The chemical problem at this site, on a membrane protein from Fastidiosibacteraceae, was that hydrophobic side chains lay close to charges of both signs. A binder had to cover greasy surface while sitting beside groups that normally prefer water.

Target sequence: MQLEHEKQDTPIFVKHYKSSELTLSQQTFSHSVIITPEKIINNNWGIKSIDELNLDTIEALIELDAHIYLLGTGATSQIPPQEIIIAFARLGKSIDFMDSAAACRTFNILANEGRRVAAAIIV

Starting 63-residue minibinder: MSEEEEEELDEYLESRFVIALVRFFDRLFGKDYEIRREGDTYYVTLPNGLVLPFRFPRRRRSQ

Modelled complex:
Amino acid sequence: MQLEHEKQDTPIFVKHYKSSELTLSQQTFSHSVIITPEKIINNNWGIKSIDELNLDTIEALIELDAHIYLLGTGATSQIPPQEIIIAFARLGKSIDFMDSAAACRTFNILANEGRRVAAAIIV
Amino acid sequence: MSEEEEEELDEYLESRFVIALVRFFDRLFGKDYEIRREGDTYYVTLPNGLVLPFRFPRRRRSQ
């Protein structure tokens, strides 16, 4: 999936996404990441499926000061464990989950608009 | 609500609008569509080349 259609103005954006591979700006990863438009927050996020999510593994995302939190759930759209949704809600935050391709598309759109977005993308 | 708080709310609501558009078109067309923004309108290009406009009007700036 090619996502580069306009010039992106942020340091971090998604060029390509596949179920086994994610290409950011100038670097390709074969594993999941947590990103903002300004930097890679976690480039060693060891989650490969939604079932591995828990309060510890989502901590790097939930602690970010963002307005929109995106979760790419992998090749298909899946619902994260309820404890993740509850944890966000307890802090007055909401997490938006969708398959990883959709999350990449949404992240690029919001980033290019200057929005405070953070995304955890399962690859 | 201050002017700054109104702008942040508008930006948040617009972000929710983008999320809704992506979710809707992903269900219908998978990865085979494109979205771009021009002004206050999001244009969704379908696989057959048809372009659909979705306007997100901003709140009034003055009275």

All structures and binding effects below came from computation, not experiment. Each mutant was built on the best design so far, and its swaps were kept only where stated.

## Mutant 1

E11Q+Y12K+E34H changed the binder's Glu11, salt-bridged to target Arg115, along with Tyr12 and Glu34, which lay against target Ile68 and His5. The predicted outcome was a loss of affinity. Gln11 still touched Arg115 but lacked the bridge, and the other two contacts disappeared. Any of these losses could have mattered.

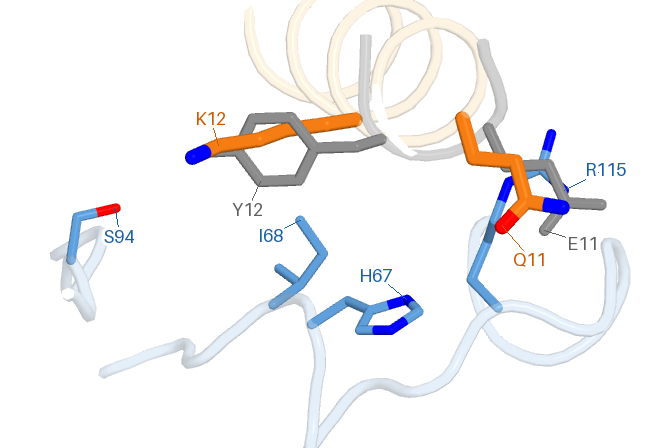
Y12K and E11Q near target Ile68 and Arg115, with old side chains gray, new ones orange and target residues blue. Only one of the repeated predictions is pictured each time, with dashes for its possible hydrogen bonds; some don't hold up in repeat predictions, and the text doesn't count them.

## Mutant 2

V18L enlarged a residue in the binder's first helix that rested on target Ile109 and Leu110. The computed verdict was that binding worsened. No reliable pose emerged, so crowding by the longer leucine was only a guess.

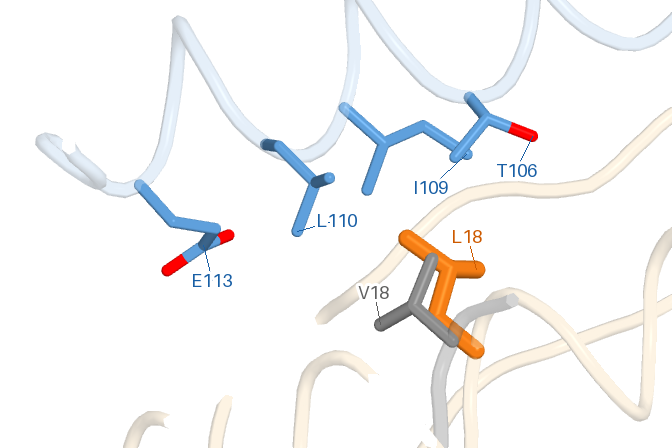
V18L beside target Ile109 and Leu110.

## Mutant 3

R16N+V18K+R23L replaced that valine and both binder arginines that paired with target Asp96. Versus the best design so far, this was predicted to be a far weaker binder. It could not be placed confidently, plausibly because it removed two charge partners and put lysine against hydrophobic surface.

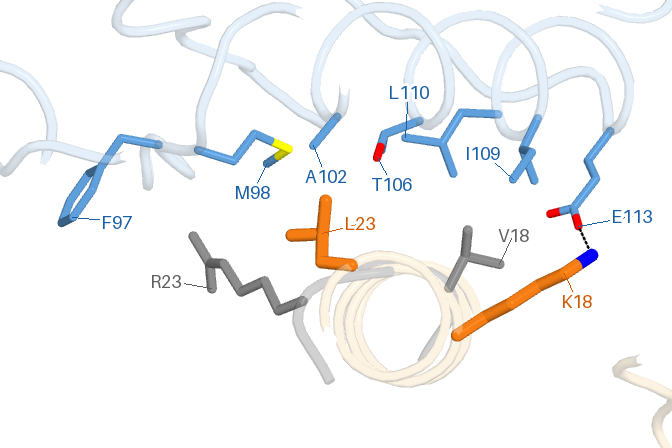
R23L and V18K with target Phe97, Ile109 and Leu110.

## Mutant 4

S15A+Y33F+E34D altered binder Ser15, on target Ile68 and Leu110, binder Tyr33, hydrogen-bonded to target Arg105, and binder Glu34, by target His5. The modelled result was a loss in binding. Ala15 kept its packing and Asp34 hydrogen-bonded to His5, but Phe33 lost the side-chain bond to Arg105. The missing hydroxyl was a reasonable suspect, though not isolated.

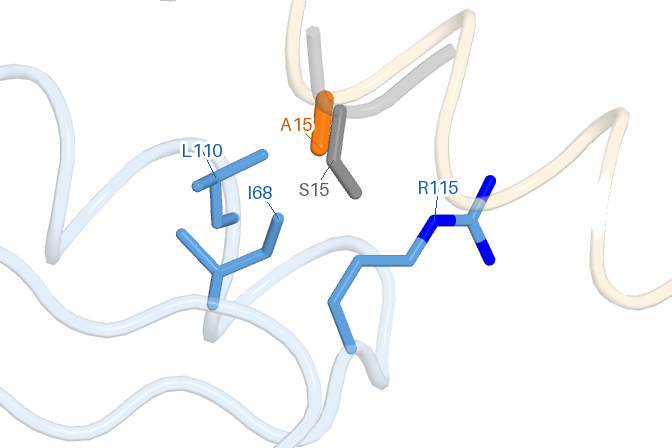
S15A near target Ile68 and Leu110.

## Mutant 5

K31D reversed the charge of a binder loop residue that touched target Met1 and Ala101 and made a backbone hydrogen bond to target Arg105. The expected effect was stronger binding, and the swap was kept. Asp31 retained the Met1 and Arg105 contacts, while binder Asp26 settled against target Ala102. A negative charge probably suited the neighborhood of Arg105 better.

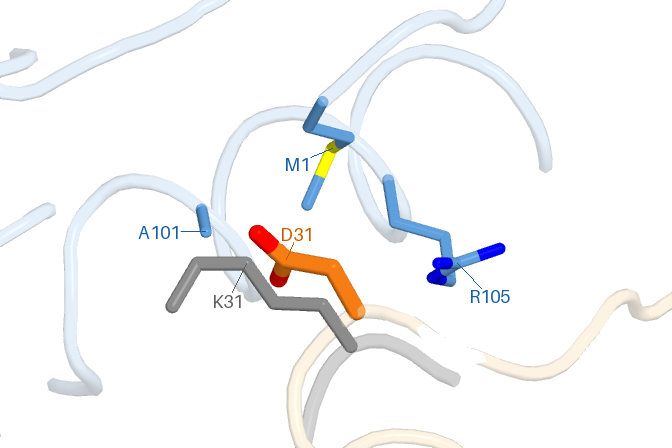
K31D with target Met1, Ala101 and Arg105.

## Mutant 6

E11V removed the binder carboxylate paired with target Arg115. Modelled binding moved downward. Val11 still leaned on the arginine, suggesting that packing could not replace the salt bridge.

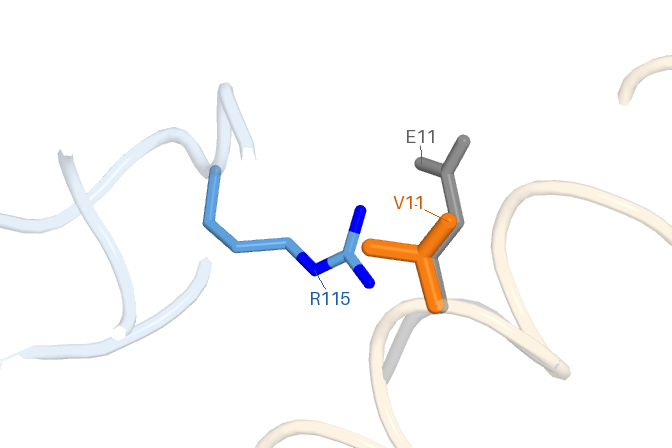
E11V beside target Arg115.

## Mutant 7

E11W replaced the same partner of target Arg115 with a large aromatic. The prediction was a loss of affinity. Trp11 touched both Arg115 and target His67, so charge apparently mattered more here than extra surface.

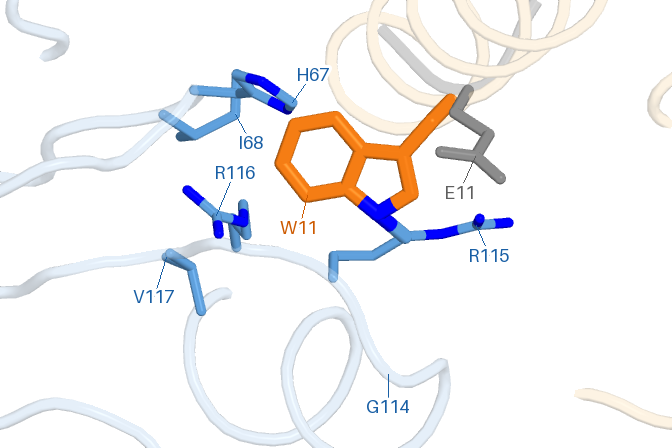
E11W with target His67 and Arg115.

## Mutant 8

E11W+V18R+D26H combined that swap with changes to binder Val18, on target Ile109 and Leu110, and binder Asp26, near target Asp99 and Ala102. The computed verdict was much worse binding. There was no dependable pose. Arginine on hydrophobic surface may have compounded the loss of the Glu11 bridge.

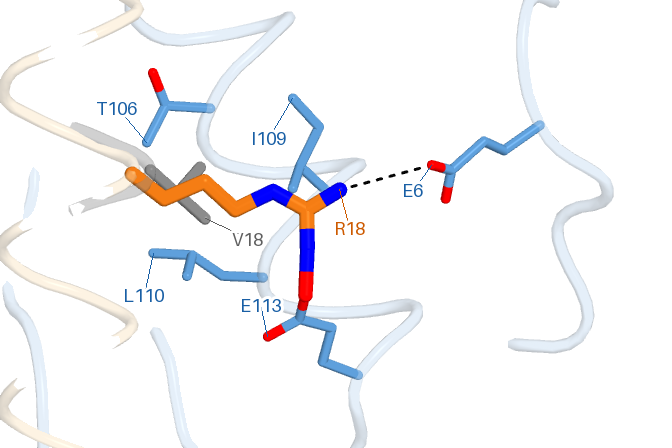
V18R near target Ile109, Leu110 and Glu113.

## Mutant 9

V22R+E34H+R37Y changed binder Val22, nestled among target Ala102, Arg105 and Thr106, plus two strand residues that respectively grazed Arg105 and touched target Glu113. This was predicted to be a far weaker binder than the best design so far. Its placement was uncertain, but arginine seemed too big for the valine's spot and would have faced a like charge.

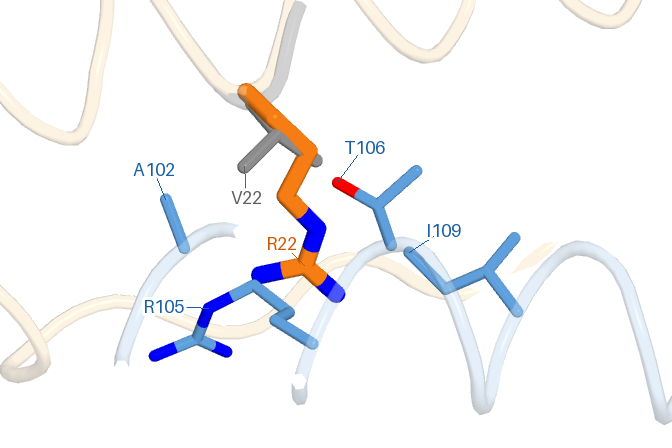
V22R overlaid on the earlier pose, with target Ala102, Arg105 and Thr106.

## Mutant 10

D26S neutralized a binder helix residue that touched target Ala102 and sat close to target Asp99. The modelled result was a gain in binding, and the swap was carried forward. Ser26 only brushed Ala102, so the benefit likely came from relieving repulsion between the aspartates.

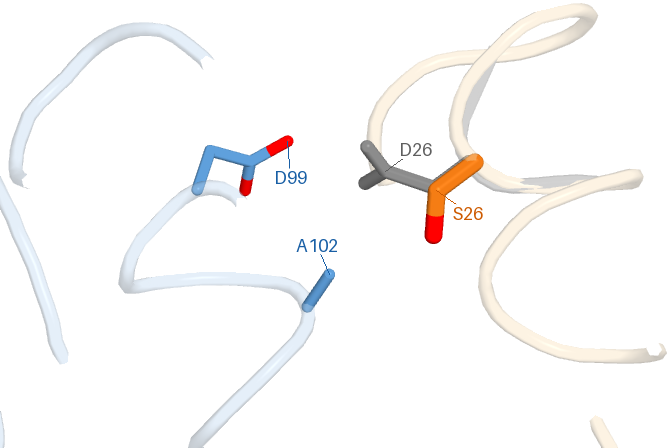
D26S near target Asp99 and Ala102.

## Mutant 11

E6L+E14Q+E34A removed three binder acids. Glu6 had no lasting contact, Glu14 bridged to target Arg115 but lay near target Glu113, and Glu34 grazed target Arg105. Binding was expected to get stronger, and all three swaps stayed. Gln14 hydrogen-bonded to Arg115, and binder Arg37 gained a salt bridge with Glu113. Less repulsion near Glu113 was a plausible cause, although no swap was tested alone.

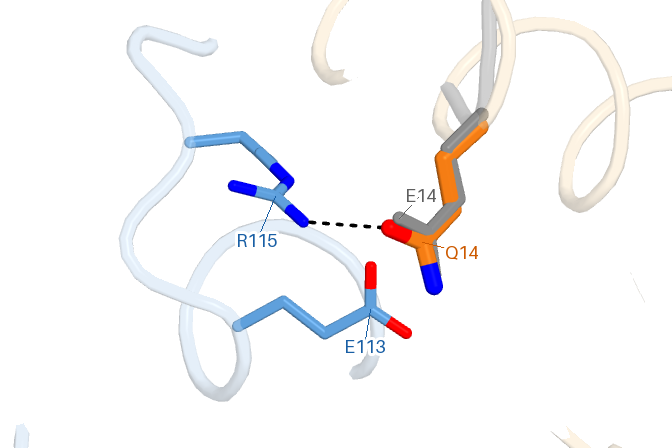
E14Q with target Glu113 and Arg115.

## Mutant 12

Q14R+V18I+Y33W enlarged three binder residues, which respectively met target Arg115, the Ile109 and Leu110 pair, and Arg105. Computed binding moved downward. Arg14 and Trp33 lost their side-chain hydrogen bonds. Ile18 kept its contacts, but binder Ser15 left Leu110 and binder Ile19 left target Ile68, hinting that the helix had shifted.

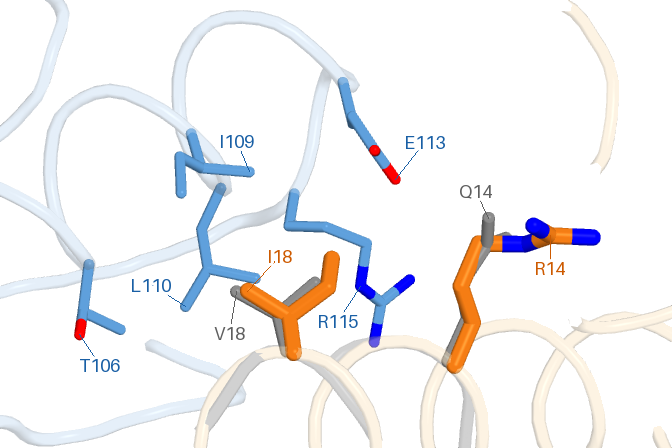
V18I and Q14R with target Ile109, Leu110, Glu113 and Arg115.

## Mutant 13

Y33Q replaced the binder loop tyrosine that lay against target Arg105 and hydrogen-bonded to it through both backbone and side chain. The predicted outcome was a large loss of affinity. Gln33 hardly reached Arg105, and binder Val22 lost touch with it too. The tyrosine probably held that arginine in place.

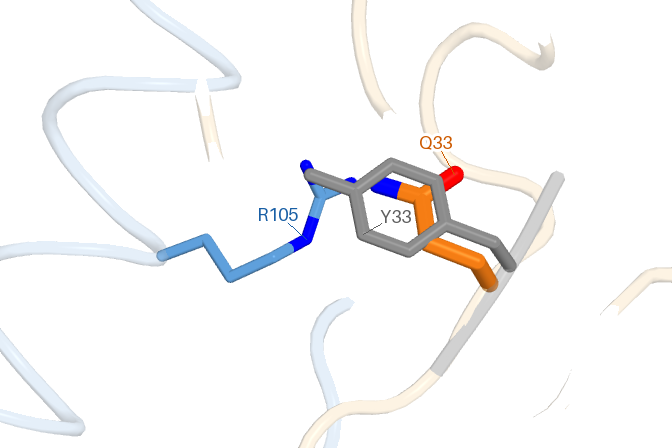
Y33Q beside target Arg105.

## Mutant 14

V18K, alone this time, replaced the binder valine on target Ile109 and Leu110. By the computed verdict, binding worsened sharply. No credible pose was found, consistent with the cost of burying a long, charged side chain against hydrocarbon.

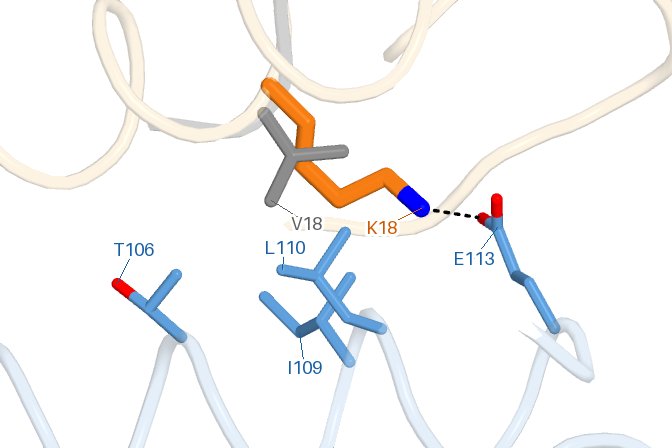
V18K near target Ile109 and Leu110.

## Mutant 15

D10N+N48S+L50E changed binder helix, loop and strand residues that had no persistent target contact. The mutant was predicted to be the stronger binder and became the best design so far. The new residues made no stable contacts either. Binder Arg58 no longer sat near the like-charged target Arg115, but the contacts did not clearly explain the gain.

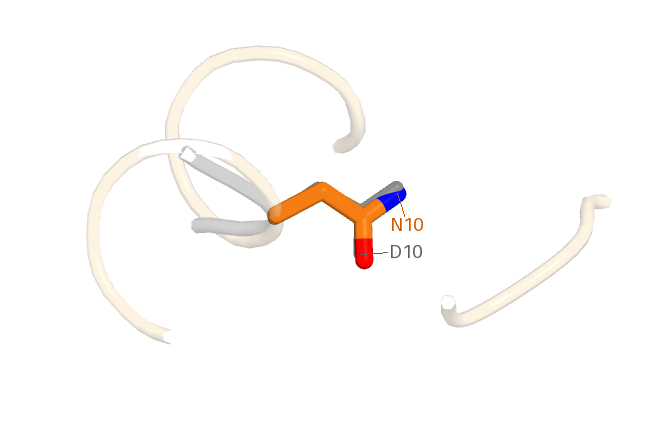
D10N, with no target residue close enough to draw.

## Mutant 16

V18L+A34E+R37K altered binder Val18, on target Ile109 and Leu110, binder Ala34, just reaching target Arg105, and binder Arg37, bridged to target Glu113. The modelled result was a large loss in binding. Glu34 gained a bridge to Arg105, but Lys37 and binder Glu11 lost theirs. Leu18 stayed in contact while binder Ser15 and Ile19 shed packing, as in mutant 12, again suggesting too much bulk at position 18.

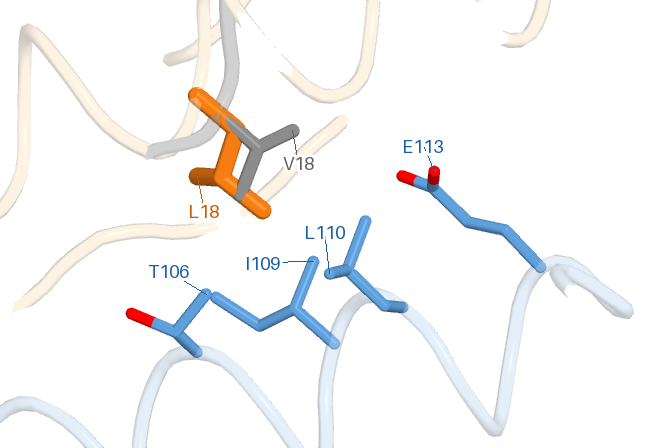
V18L with target Thr106, Ile109 and Leu110.

## Mutant 17

I19F+V22Q+R23I changed the binder's helix face. Ile19 touched target Ile68, Leu70 and Asp96, Val22 met target Ala102 and Arg105, and Arg23 held Asp96 and the backbone of target Phe97. Binding was expected to get much weaker. Without a trustworthy pose, added bulk, misplaced polarity and the missing charge all remained possible causes.

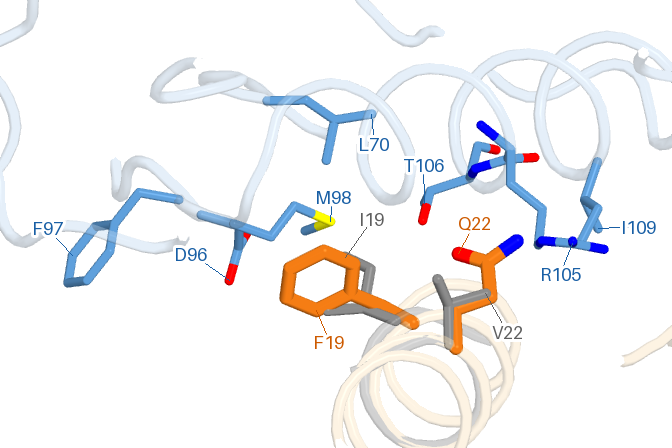
I19F and V22Q overlaid on the earlier pose, with target Leu70, Asp96 and Arg105.

## Mutant 18

Q14E+V22I+S26D restored two binder acids, near target Glu113 and Asp99, and enlarged the valine on target Ala102 and Arg105. Modelled binding moved steeply downward. The pose was unresolved, perhaps through renewed repulsion, crowding by isoleucine, or both.

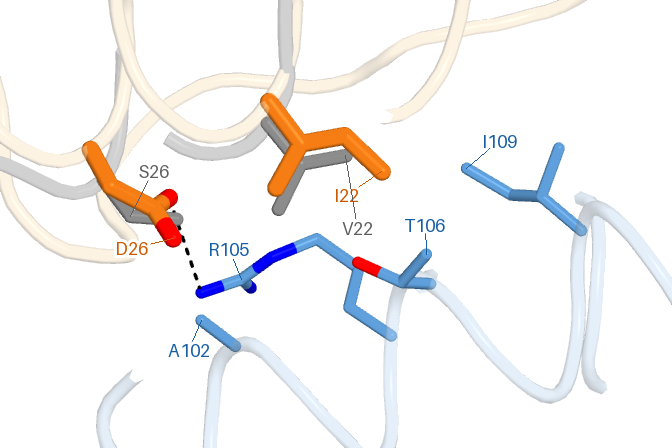
V22I and S26D near target Ala102 and Arg105.

## Mutant 19

E11D+R16E+R23A shortened the binder's partner for target Arg115 and replaced both of its partners for target Asp96. The prediction was a large loss of affinity. No convincing pose emerged. Asp96 would have faced an acid instead of two arginines, a likely but unisolated cause.

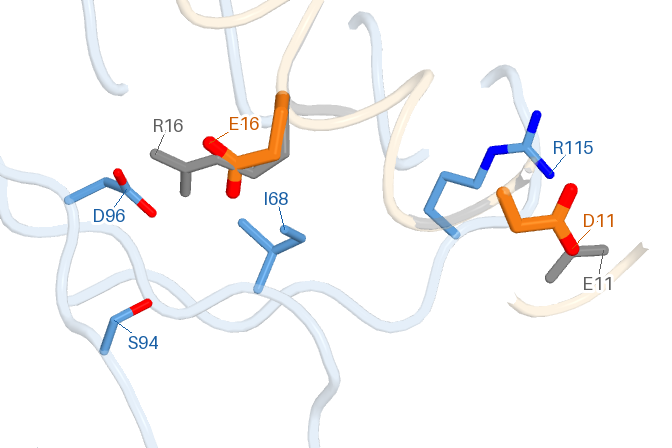
R16E and E11D overlaid on the earlier pose, with target Asp96 and Arg115.

## What the predictions favored

The best design overall was mutant 15, carrying E6L+D10N+E14Q+D26S+K31D+E34A+N48S+L50E. It had a confidently modelled interface and was predicted to bind far better than the start.

Final sequence: MSEEELEELNEYLQSRFVIALVRFFSRLFGDDYAIRREGDTYYVTLPSGEVLPFRFPRRRRSQ

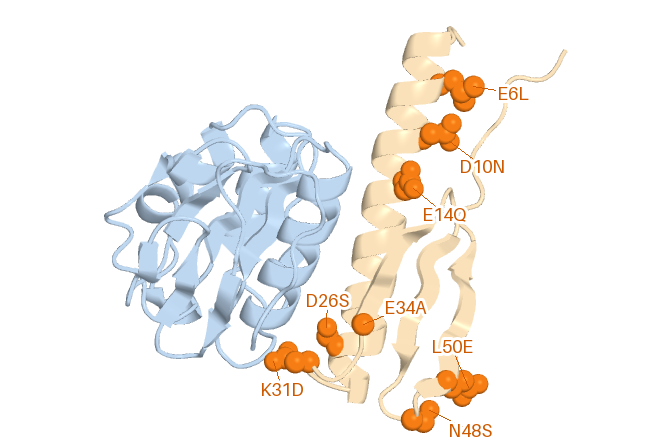
The final complex, with target pale blue, binder pale orange and side chains that differ from the start as orange spheres.

The predictions favored a binder helix laying Tyr12, Ser15, Val18 and Ile19 over target Ile68, Leu70, Ile109 and Leu110, with binder Val22 against target Ala102. Position 18 wanted a small hydrophobic side chain, as leucine hurt and lysine hurt much more. Position 22 looked similar, though it changed only in combinations.

Around that core, they favored a partner for each of the main target charges: binder Glu11 for Arg115, binder Arg16 and Arg23 for Asp96, binder Tyr33 for Arg105, and binder Arg37 and Tyr42 for Glu113. Of these, only Glu11 and Tyr33 were probed by single swaps.

The clearest predicted gains came from tuning charge at the binder's rim, with aspartate at 31, a neutral serine at 26 and, less certainly, glutamine at 14. The things to avoid were bulk or charge in the core, acids facing target acids, and trading a salt bridge for packing alone.